Fitting a nanobody to a bacterial multi-ubiquitin domain-containing protein

This site poses a problem of mixed chemistry. Hydrophobic side chains on the target's strands lie beside a histidine, a serine and an acidic loop, so a binder must cover greasy surface while still giving polar groups their hydrogen bonds. The target is a bacterial multi-ubiquitin domain-containing protein, possibly just one domain of it, and the binder is a nanobody.

Target sequence: MEREKDQQHDDHGKENVTITIDDNPWTVHRGHHTVAELKTLAGVPLAYDLDRVIDGKFEPLPDDGGVTIKGGEIFISHVKDGSSS

Starting nanobody: QVQLVESGGGLVQTGDSLRLSCAASGRSLTDYITGWFRQAPGKERELVAAITGKLGFAYYADFAKGRFTISRDNAKNMLYLRMSSLKPEDTAVYYCAARKDGSLARGSGEYDYWGQGTQVTVSS

Numbering runs sequentially along each chain, without an antibody scheme. All structures and effects here come from computational prediction, and none has been measured.

At the start, the nanobody's CDR2 loop makes backbone hydrogen bonds to target D23 and leans on a hydrophobic patch of V53, F58, I74 and I76. Its CDR3 loop runs along target residues 76 to 79. Each step introduces mutations into the nanobody and is compared with the reference, the best design up to that point.

Step 1. L104I and R106K both alter CDR3. L104 rests against target F58, I76 and H78 and pairs its backbone with S77 and V79, while R106 hydrogen-bonds to H78. The variant underperforms in silico and is set aside. I104 keeps the leucine's contacts, but K106 loses the bond and only grazes target D81. Lysine may be a poor substitute for arginine's broad guanidinium group, although the isoleucine could also contribute.

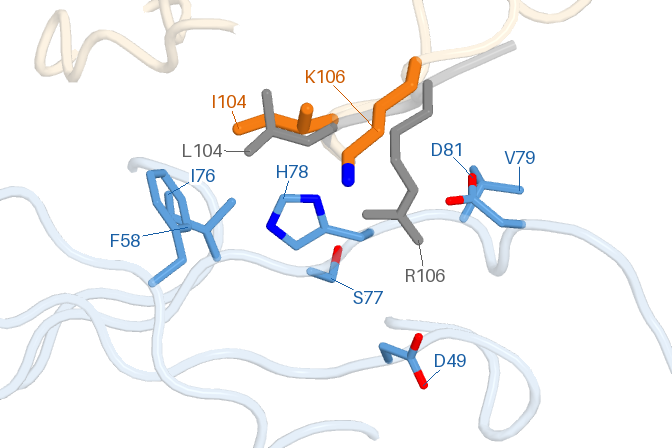
L104I and R106K near target F58, I76, H78 and D81, with old side chains in gray, new ones in orange and target residues in blue. Each close-up shows one of several predicted models, with close polar atoms joined by dashes; a bond that most other predictions lack is treated as absent in the text.

Step 2. Y59E changes a CDR2 tyrosine lying against target F58 and H78, and G109D changes a CDR3 glycine with no lasting target contact. Computed binding goes up, and this design becomes the reference. E59 still touches F58 and now hydrogen-bonds to H78, while D109 stays off the target. A carboxylate is a natural partner for histidine, so the new bond is a plausible cause, though the two mutations are not tested apart.

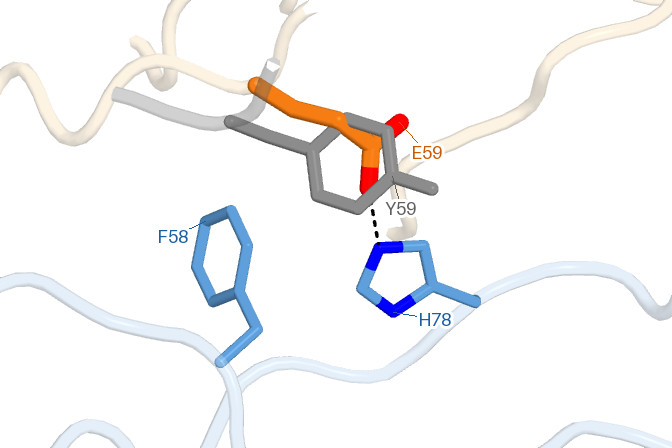
Y59E with target F58 and H78.

Step 3. L55F is paired with S103G. In CDR2, L55 touches target D23 and bonds to it through the backbone; in CDR3, S103 sits against target Y48 and S77 and hydrogen-bonds to S77. The variant is far less likely to bind, by the model, and is dropped. F55 touches T20 and D23 without the backbone bond, and G103 merely brushes D22 and S77. Binder K54 gains a bond to target N24, which apparently cannot offset the polar anchors lost in both loops.

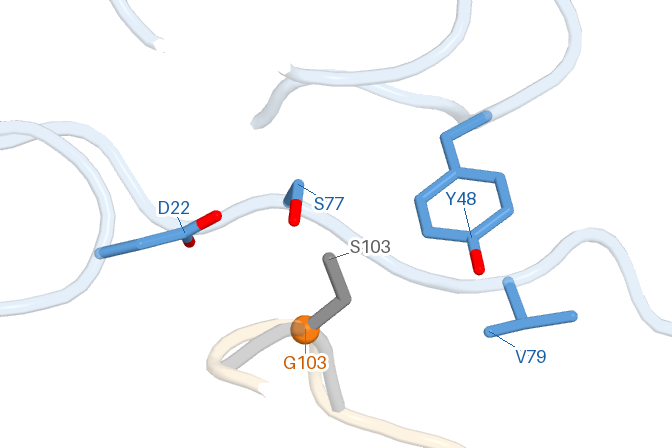
S103G among target D22, Y48, S77 and V79.

Step 4. G53N replaces a CDR2 glycine whose backbone bonds to target D23, and L104V shortens the leucine that meets target F58, I76 and H78. Together they are predicted to impair binding, so the reference stands. N53 hardly reaches D23, and V104 keeps its backbone pairing but loses F58. Binder R106 gains packing against target H78, while binder E110 leaves target V79. The turn may need glycine's flexibility, valine may be too short, or both.

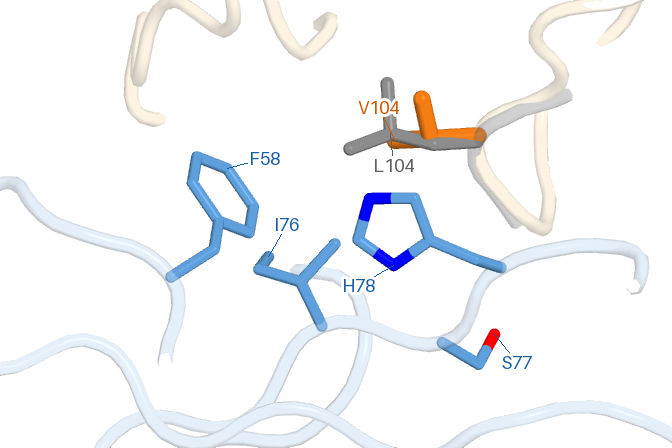
L104V with target F58, I76, S77 and H78.

Step 5. S103Q and L104N change neighbors in CDR3: the serine bonded to target S77 and the leucine against target F58, I76 and H78. Computed binding falls sharply, and neither is kept. The model cannot place this variant reliably, so its contacts are unknown. Glutamine could crowd the serine's space, and asparagine would bring a polar amide to a largely hydrophobic surface.

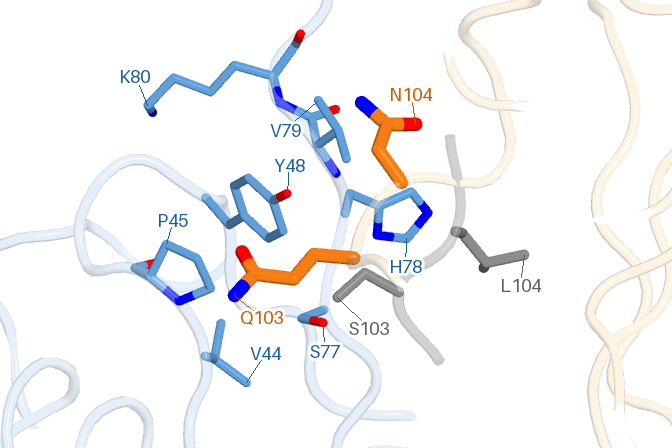
L104N and S103Q, overlaid on the earlier design's pose, near target Y48, S77, H78 and V79.

Step 6. L104F alone puts an aromatic ring in place of the leucine touching target F58, I76 and H78. Predicted binding is essentially unchanged, and leucine stays. F104 makes the same contacts and backbone bonds, though binder E110 loses touch with target V79. The position seems to accept a larger hydrophobic group without rewarding it.

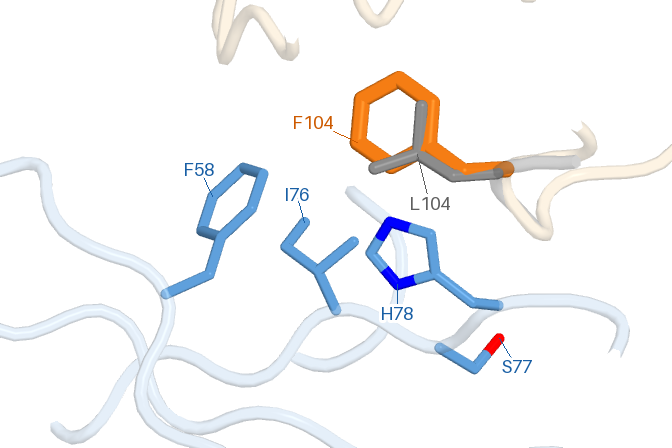
L104F with target F58, I76, S77 and H78.

Step 7. F57I changes the CDR2 phenylalanine that lies on target V53, F58 and I74. The variant outperforms the reference in silico and replaces it. I57 keeps V53 and F58 and gives up I74, while binder L55 now reaches target I74 and T20. Binder E110 loses its contact with target V79. A smaller hydrophobic side chain probably lets L55 settle beside it, so that the pair fits the patch better.

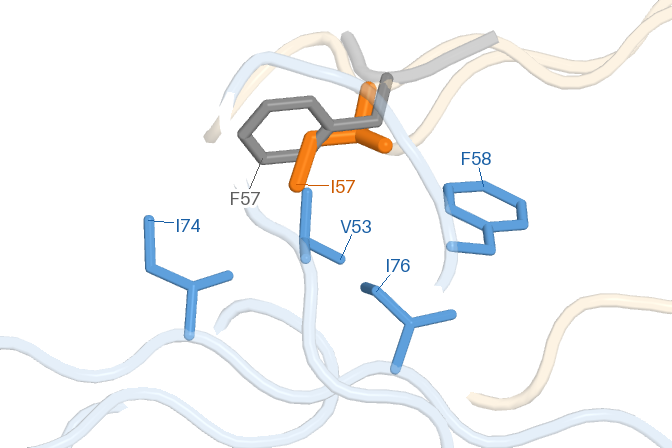
F57I with target V53, F58, I74 and I76.

Step 8. G53L and S103Y enlarge two small residues, the glycine bonded to target D23 and the serine bonded to target S77. They are expected to hurt binding greatly and are discarded. No dependable complex emerges. Both original residues approach the target closely, so crowding at either is a reasonable guess.

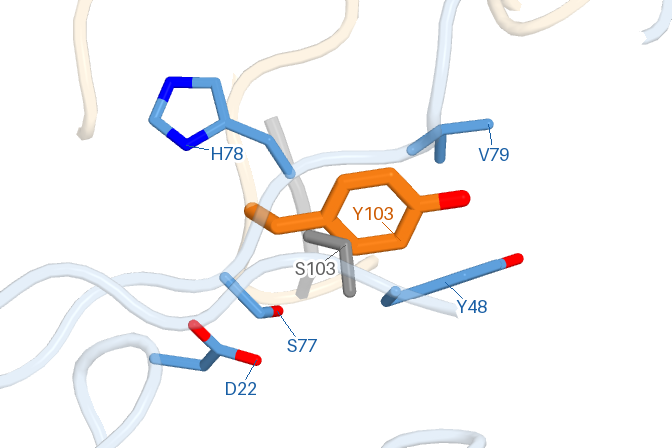
S103Y, overlaid on the earlier design's pose, with target D22, Y48, S77, H78 and V79.

Step 9. K100P and D101S remove charges from CDR3 at positions that make no persistent contact with the target. The pair is predicted to improve binding, and both enter the reference. Neither new residue engages the target, but binder S103 now also touches target H78. Proline restricts the backbone and might hold the loop in a useful shape. The contacts do not establish this, or say which mutation matters.

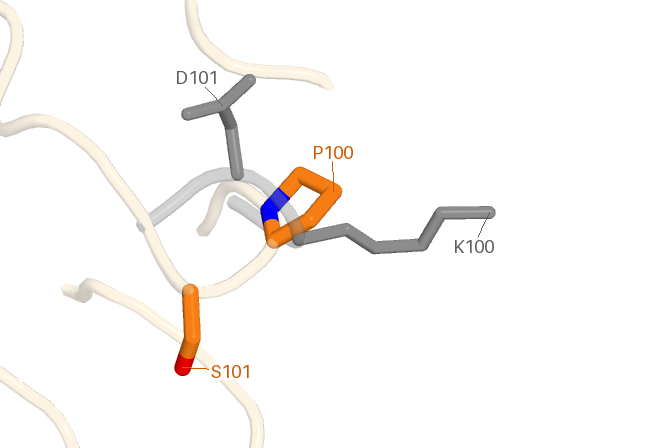
K100P and D101S, with no target residue near enough to draw.

Step 10. T30S removes a methyl group from a CDR1 residue that has no regular contact with the target. Computed binding holds about level, and threonine is retained. S30 also stays clear, as might be expected of a conservative change outside the interface.

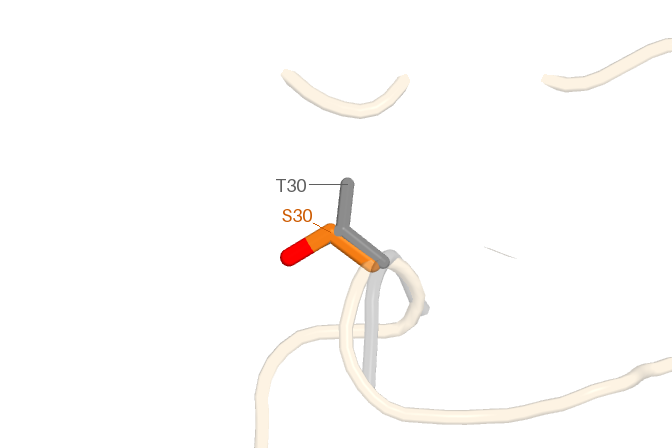
T30S, with no target residue close enough to show.

Step 11. S103N alone changes the serine that now touches target Y48, S77 and H78 and hydrogen-bonds to S77. The variant underperforms badly in silico and is not adopted. N103 still meets Y48 and S77 but loses the bond and the H78 contact. The effect spreads along the loop: binder L104 loses its backbone bond to target V79, and binder A105 no longer touches V79. The larger amide probably pushes this stretch away from the target, so being polar is not enough at position 103.

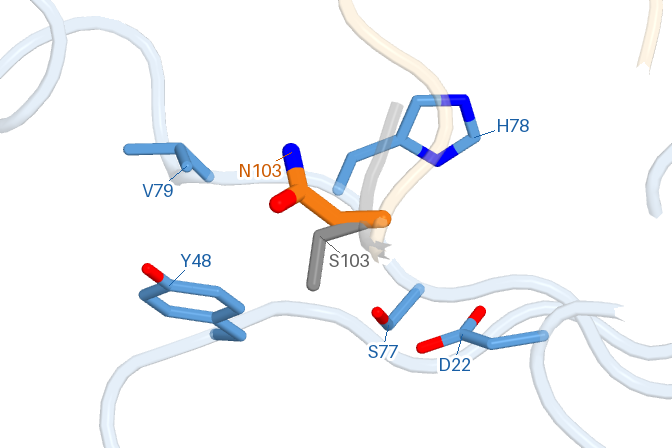
S103N among target D22, Y48, S77, H78 and V79.

Step 12. E59I replaces the glutamate that touches target F58 and bonds to H78, and S103T adds a methyl group to the serine bonded to target S77. Computed binding goes down steeply, leaving the reference as it is. T103 preserves the serine's contacts, whereas I59 touches only F58, and binder L104 loses target F58. The missing bond to H78 is the most visible explanation, but threonine is not tested alone and cannot be assumed harmless.

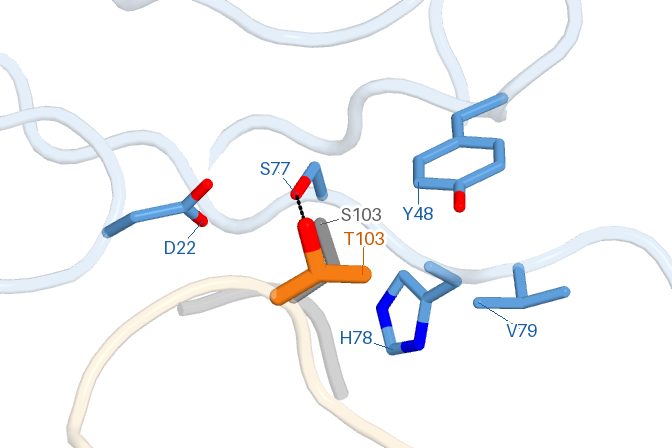
S103T among target D22, Y48, S77, H78 and V79.

Step 13. I57H changes the isoleucine on target V53 and F58, and L104I changes the leucine on target F58, I76 and H78. By the model, this design is much less likely to bind, and it is set aside. The nanobody shifts on the target, with H57 meeting I74 and I76 instead. Binder L55 loses target I74, and binder T52 picks up target D23. Since I104 keeps the leucine's contacts, a polar ring on the hydrophobic patch is the likelier cause, though that is unproven.

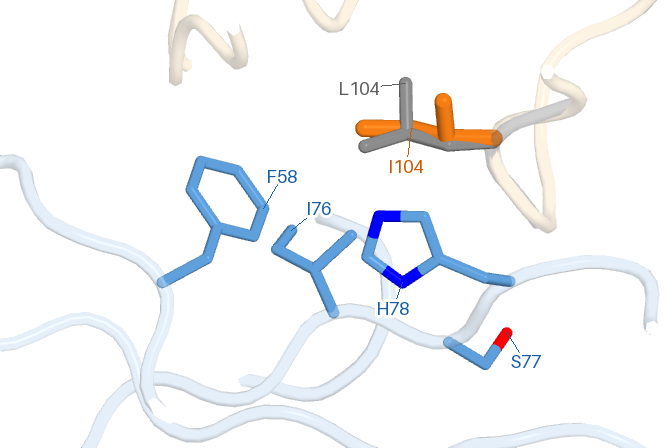
L104I with target F58, I76, S77 and H78.

Step 14. S108P places a proline in CDR3, at a serine with no sustained target contact. It makes no appreciable difference in silico, so serine remains. P108 does not engage the target either. The loop seems to tolerate a backbone restraint here without profiting from it.

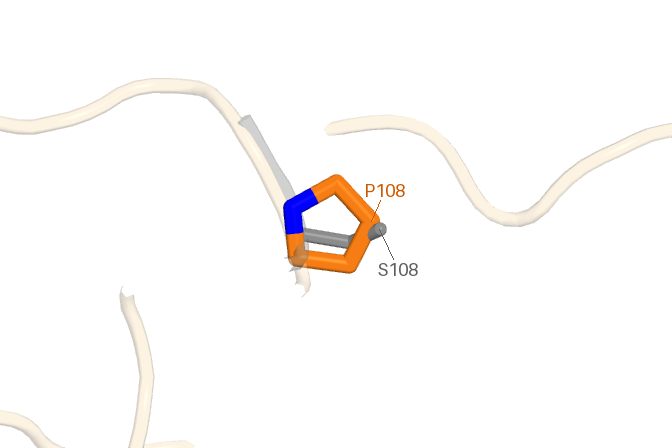
S108P, with no target residue within drawing range.

Step 15. E59K reverses the charge of the glutamate bonded to target H78, and R99S shortens a CDR3 arginine that only skims target V79. The combination is predicted to impair binding severely and is dropped. The model finds no trustworthy arrangement of the pair of proteins. Lysine cannot accept a hydrogen bond as glutamate does, which may explain this, but R99 could also support the loop's shape.

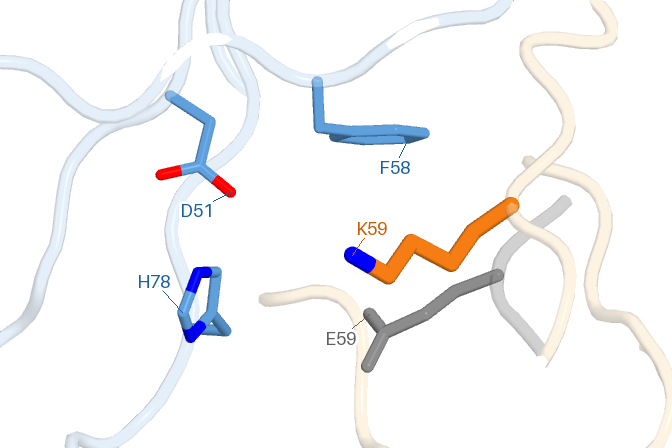
E59K with target D51, F58 and H78.

Step 16. S103N and L104I together alter the serine bonded to target S77 and the leucine against target F58, I76 and H78. Computed binding drops a long way, and the reference is unchanged. The placement is too uncertain for contacts to be read. S103N does comparable predicted harm alone in step 11, so it may be sufficient here, and isoleucine offers no rescue.

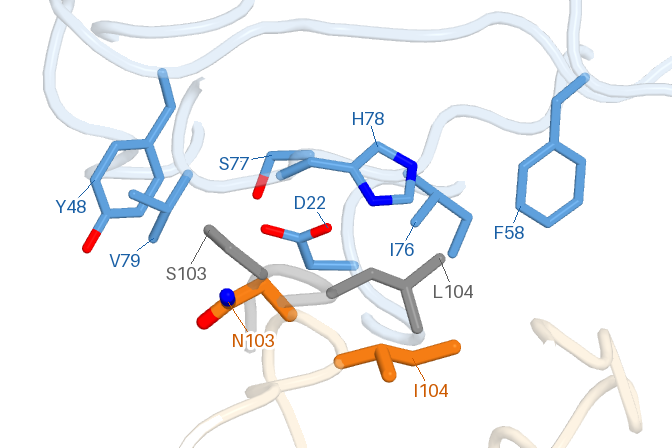
S103N and L104I near target Y48, F58, I76, S77, H78 and V79.

Step 17. S103E puts an acid in place of the serine bonded to target S77, and E110A removes a CDR3 glutamate in faint contact with target V79. The variant underperforms by a wide margin in silico and is discarded. Its position on the target is unresolved. Glutamate may be too long for this space and could be repelled by nearby target D22, while the share of E110A is unknown.

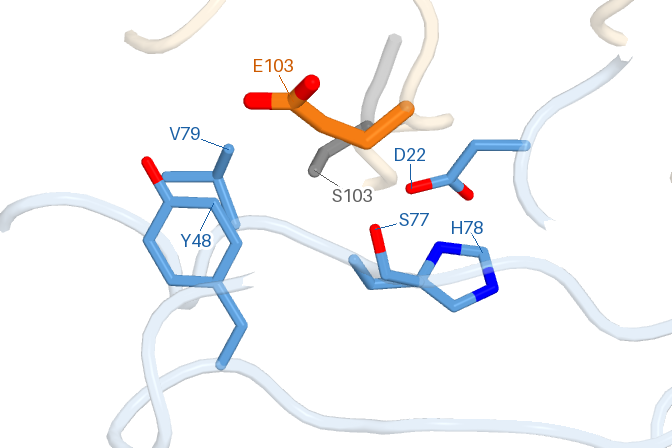
S103E among target D22, Y48, S77, H78 and V79.

Step 18. L55I and I57P both change CDR2. L55 touches target T20, D23 and I74 and bonds to D23 through its backbone, while I57 lies on target V53 and F58. The mutations are expected to hurt binding greatly, and neither is carried forward. The model settles on no convincing complex. Proline and a side chain branched close to the backbone could each distort the turn that faces D23.

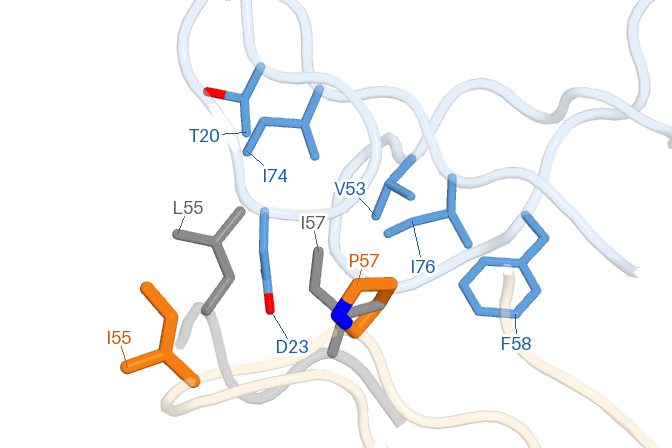
L55I and I57P, overlaid on the earlier design's pose, with target T20, D23, V53, F58, I74 and I76.

Step 19. R106G alone removes the side chain that lies against target H78 and hydrogen-bonds to it. Computed binding plunges, and arginine stays. No reliable binding position is found. Together with the lysine variant of step 1, this suggests that arginine's hold on H78 matters, although glycine may also loosen the loop.

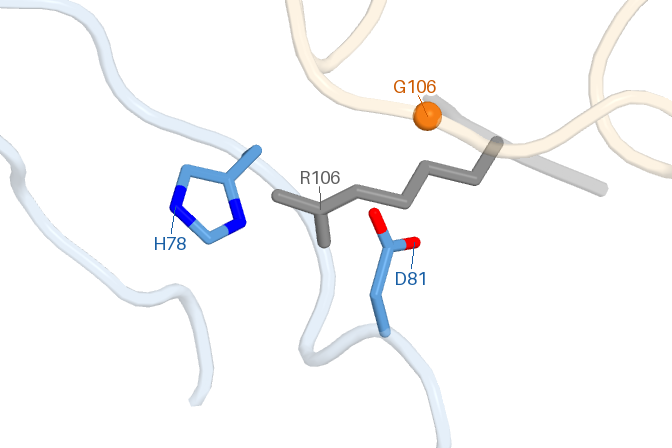
R106G with target H78 and D81.

The best design overall is the reference from step 9, carrying F57I, Y59E, K100P, D101S and G109D. It far outperforms the starting nanobody in silico, and its interface is predicted with confidence.

Final nanobody: QVQLVESGGGLVQTGDSLRLSCAASGRSLTDYITGWFRQAPGKERELVAAITGKLGIAEYADFAKGRFTISRDNAKNMLYLRMSSLKPEDTAVYYCAARPSGSLARGSDEYDYWGQGTQVTVSS

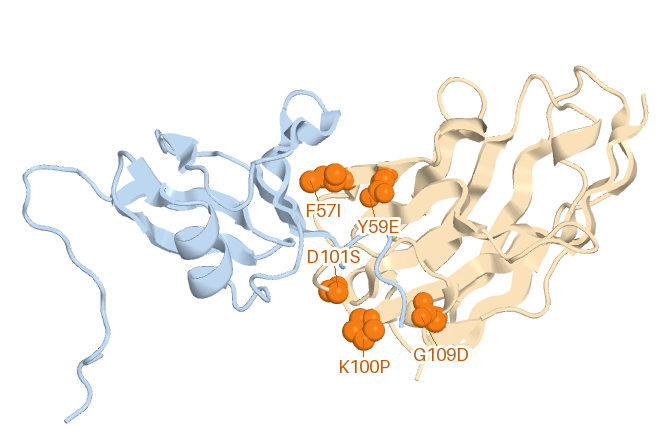
The whole final complex, with the target in pale blue, the nanobody in pale orange and the side chains that differ from the start as orange spheres.

The predictions favor a binder that holds this target with both loops. In CDR2, G53, K54 and L55 make backbone hydrogen bonds to target D23, and the nonpolar L55 and I57 cover target T20, I74, V53 and F58. Isoleucine is preferred to phenylalanine at position 57. Target H78 appears to want polar partners, supplied by binder E59 and R106.

In CDR3, the model favors a small serine at 103, bonded to target S77. Position 104 suits a sizeable hydrophobic residue, leucine or about equally phenylalanine, which meets target F58, I76 and H78 while its backbone pairs with S77 and V79. Binder A105 rests on target V79. Loop positions off the interface also deserve attention, since P100 and S101 together improve computed binding.

The predictions argue most directly against asparagine at 103 and glycine at 106, and every variant that replaces S103 fares much worse in the model. On evidence from paired mutations only, they also discourage side chains at 53, replacements for L55, histidine or proline at 57, isoleucine or lysine at 59, and short or polar residues at 104.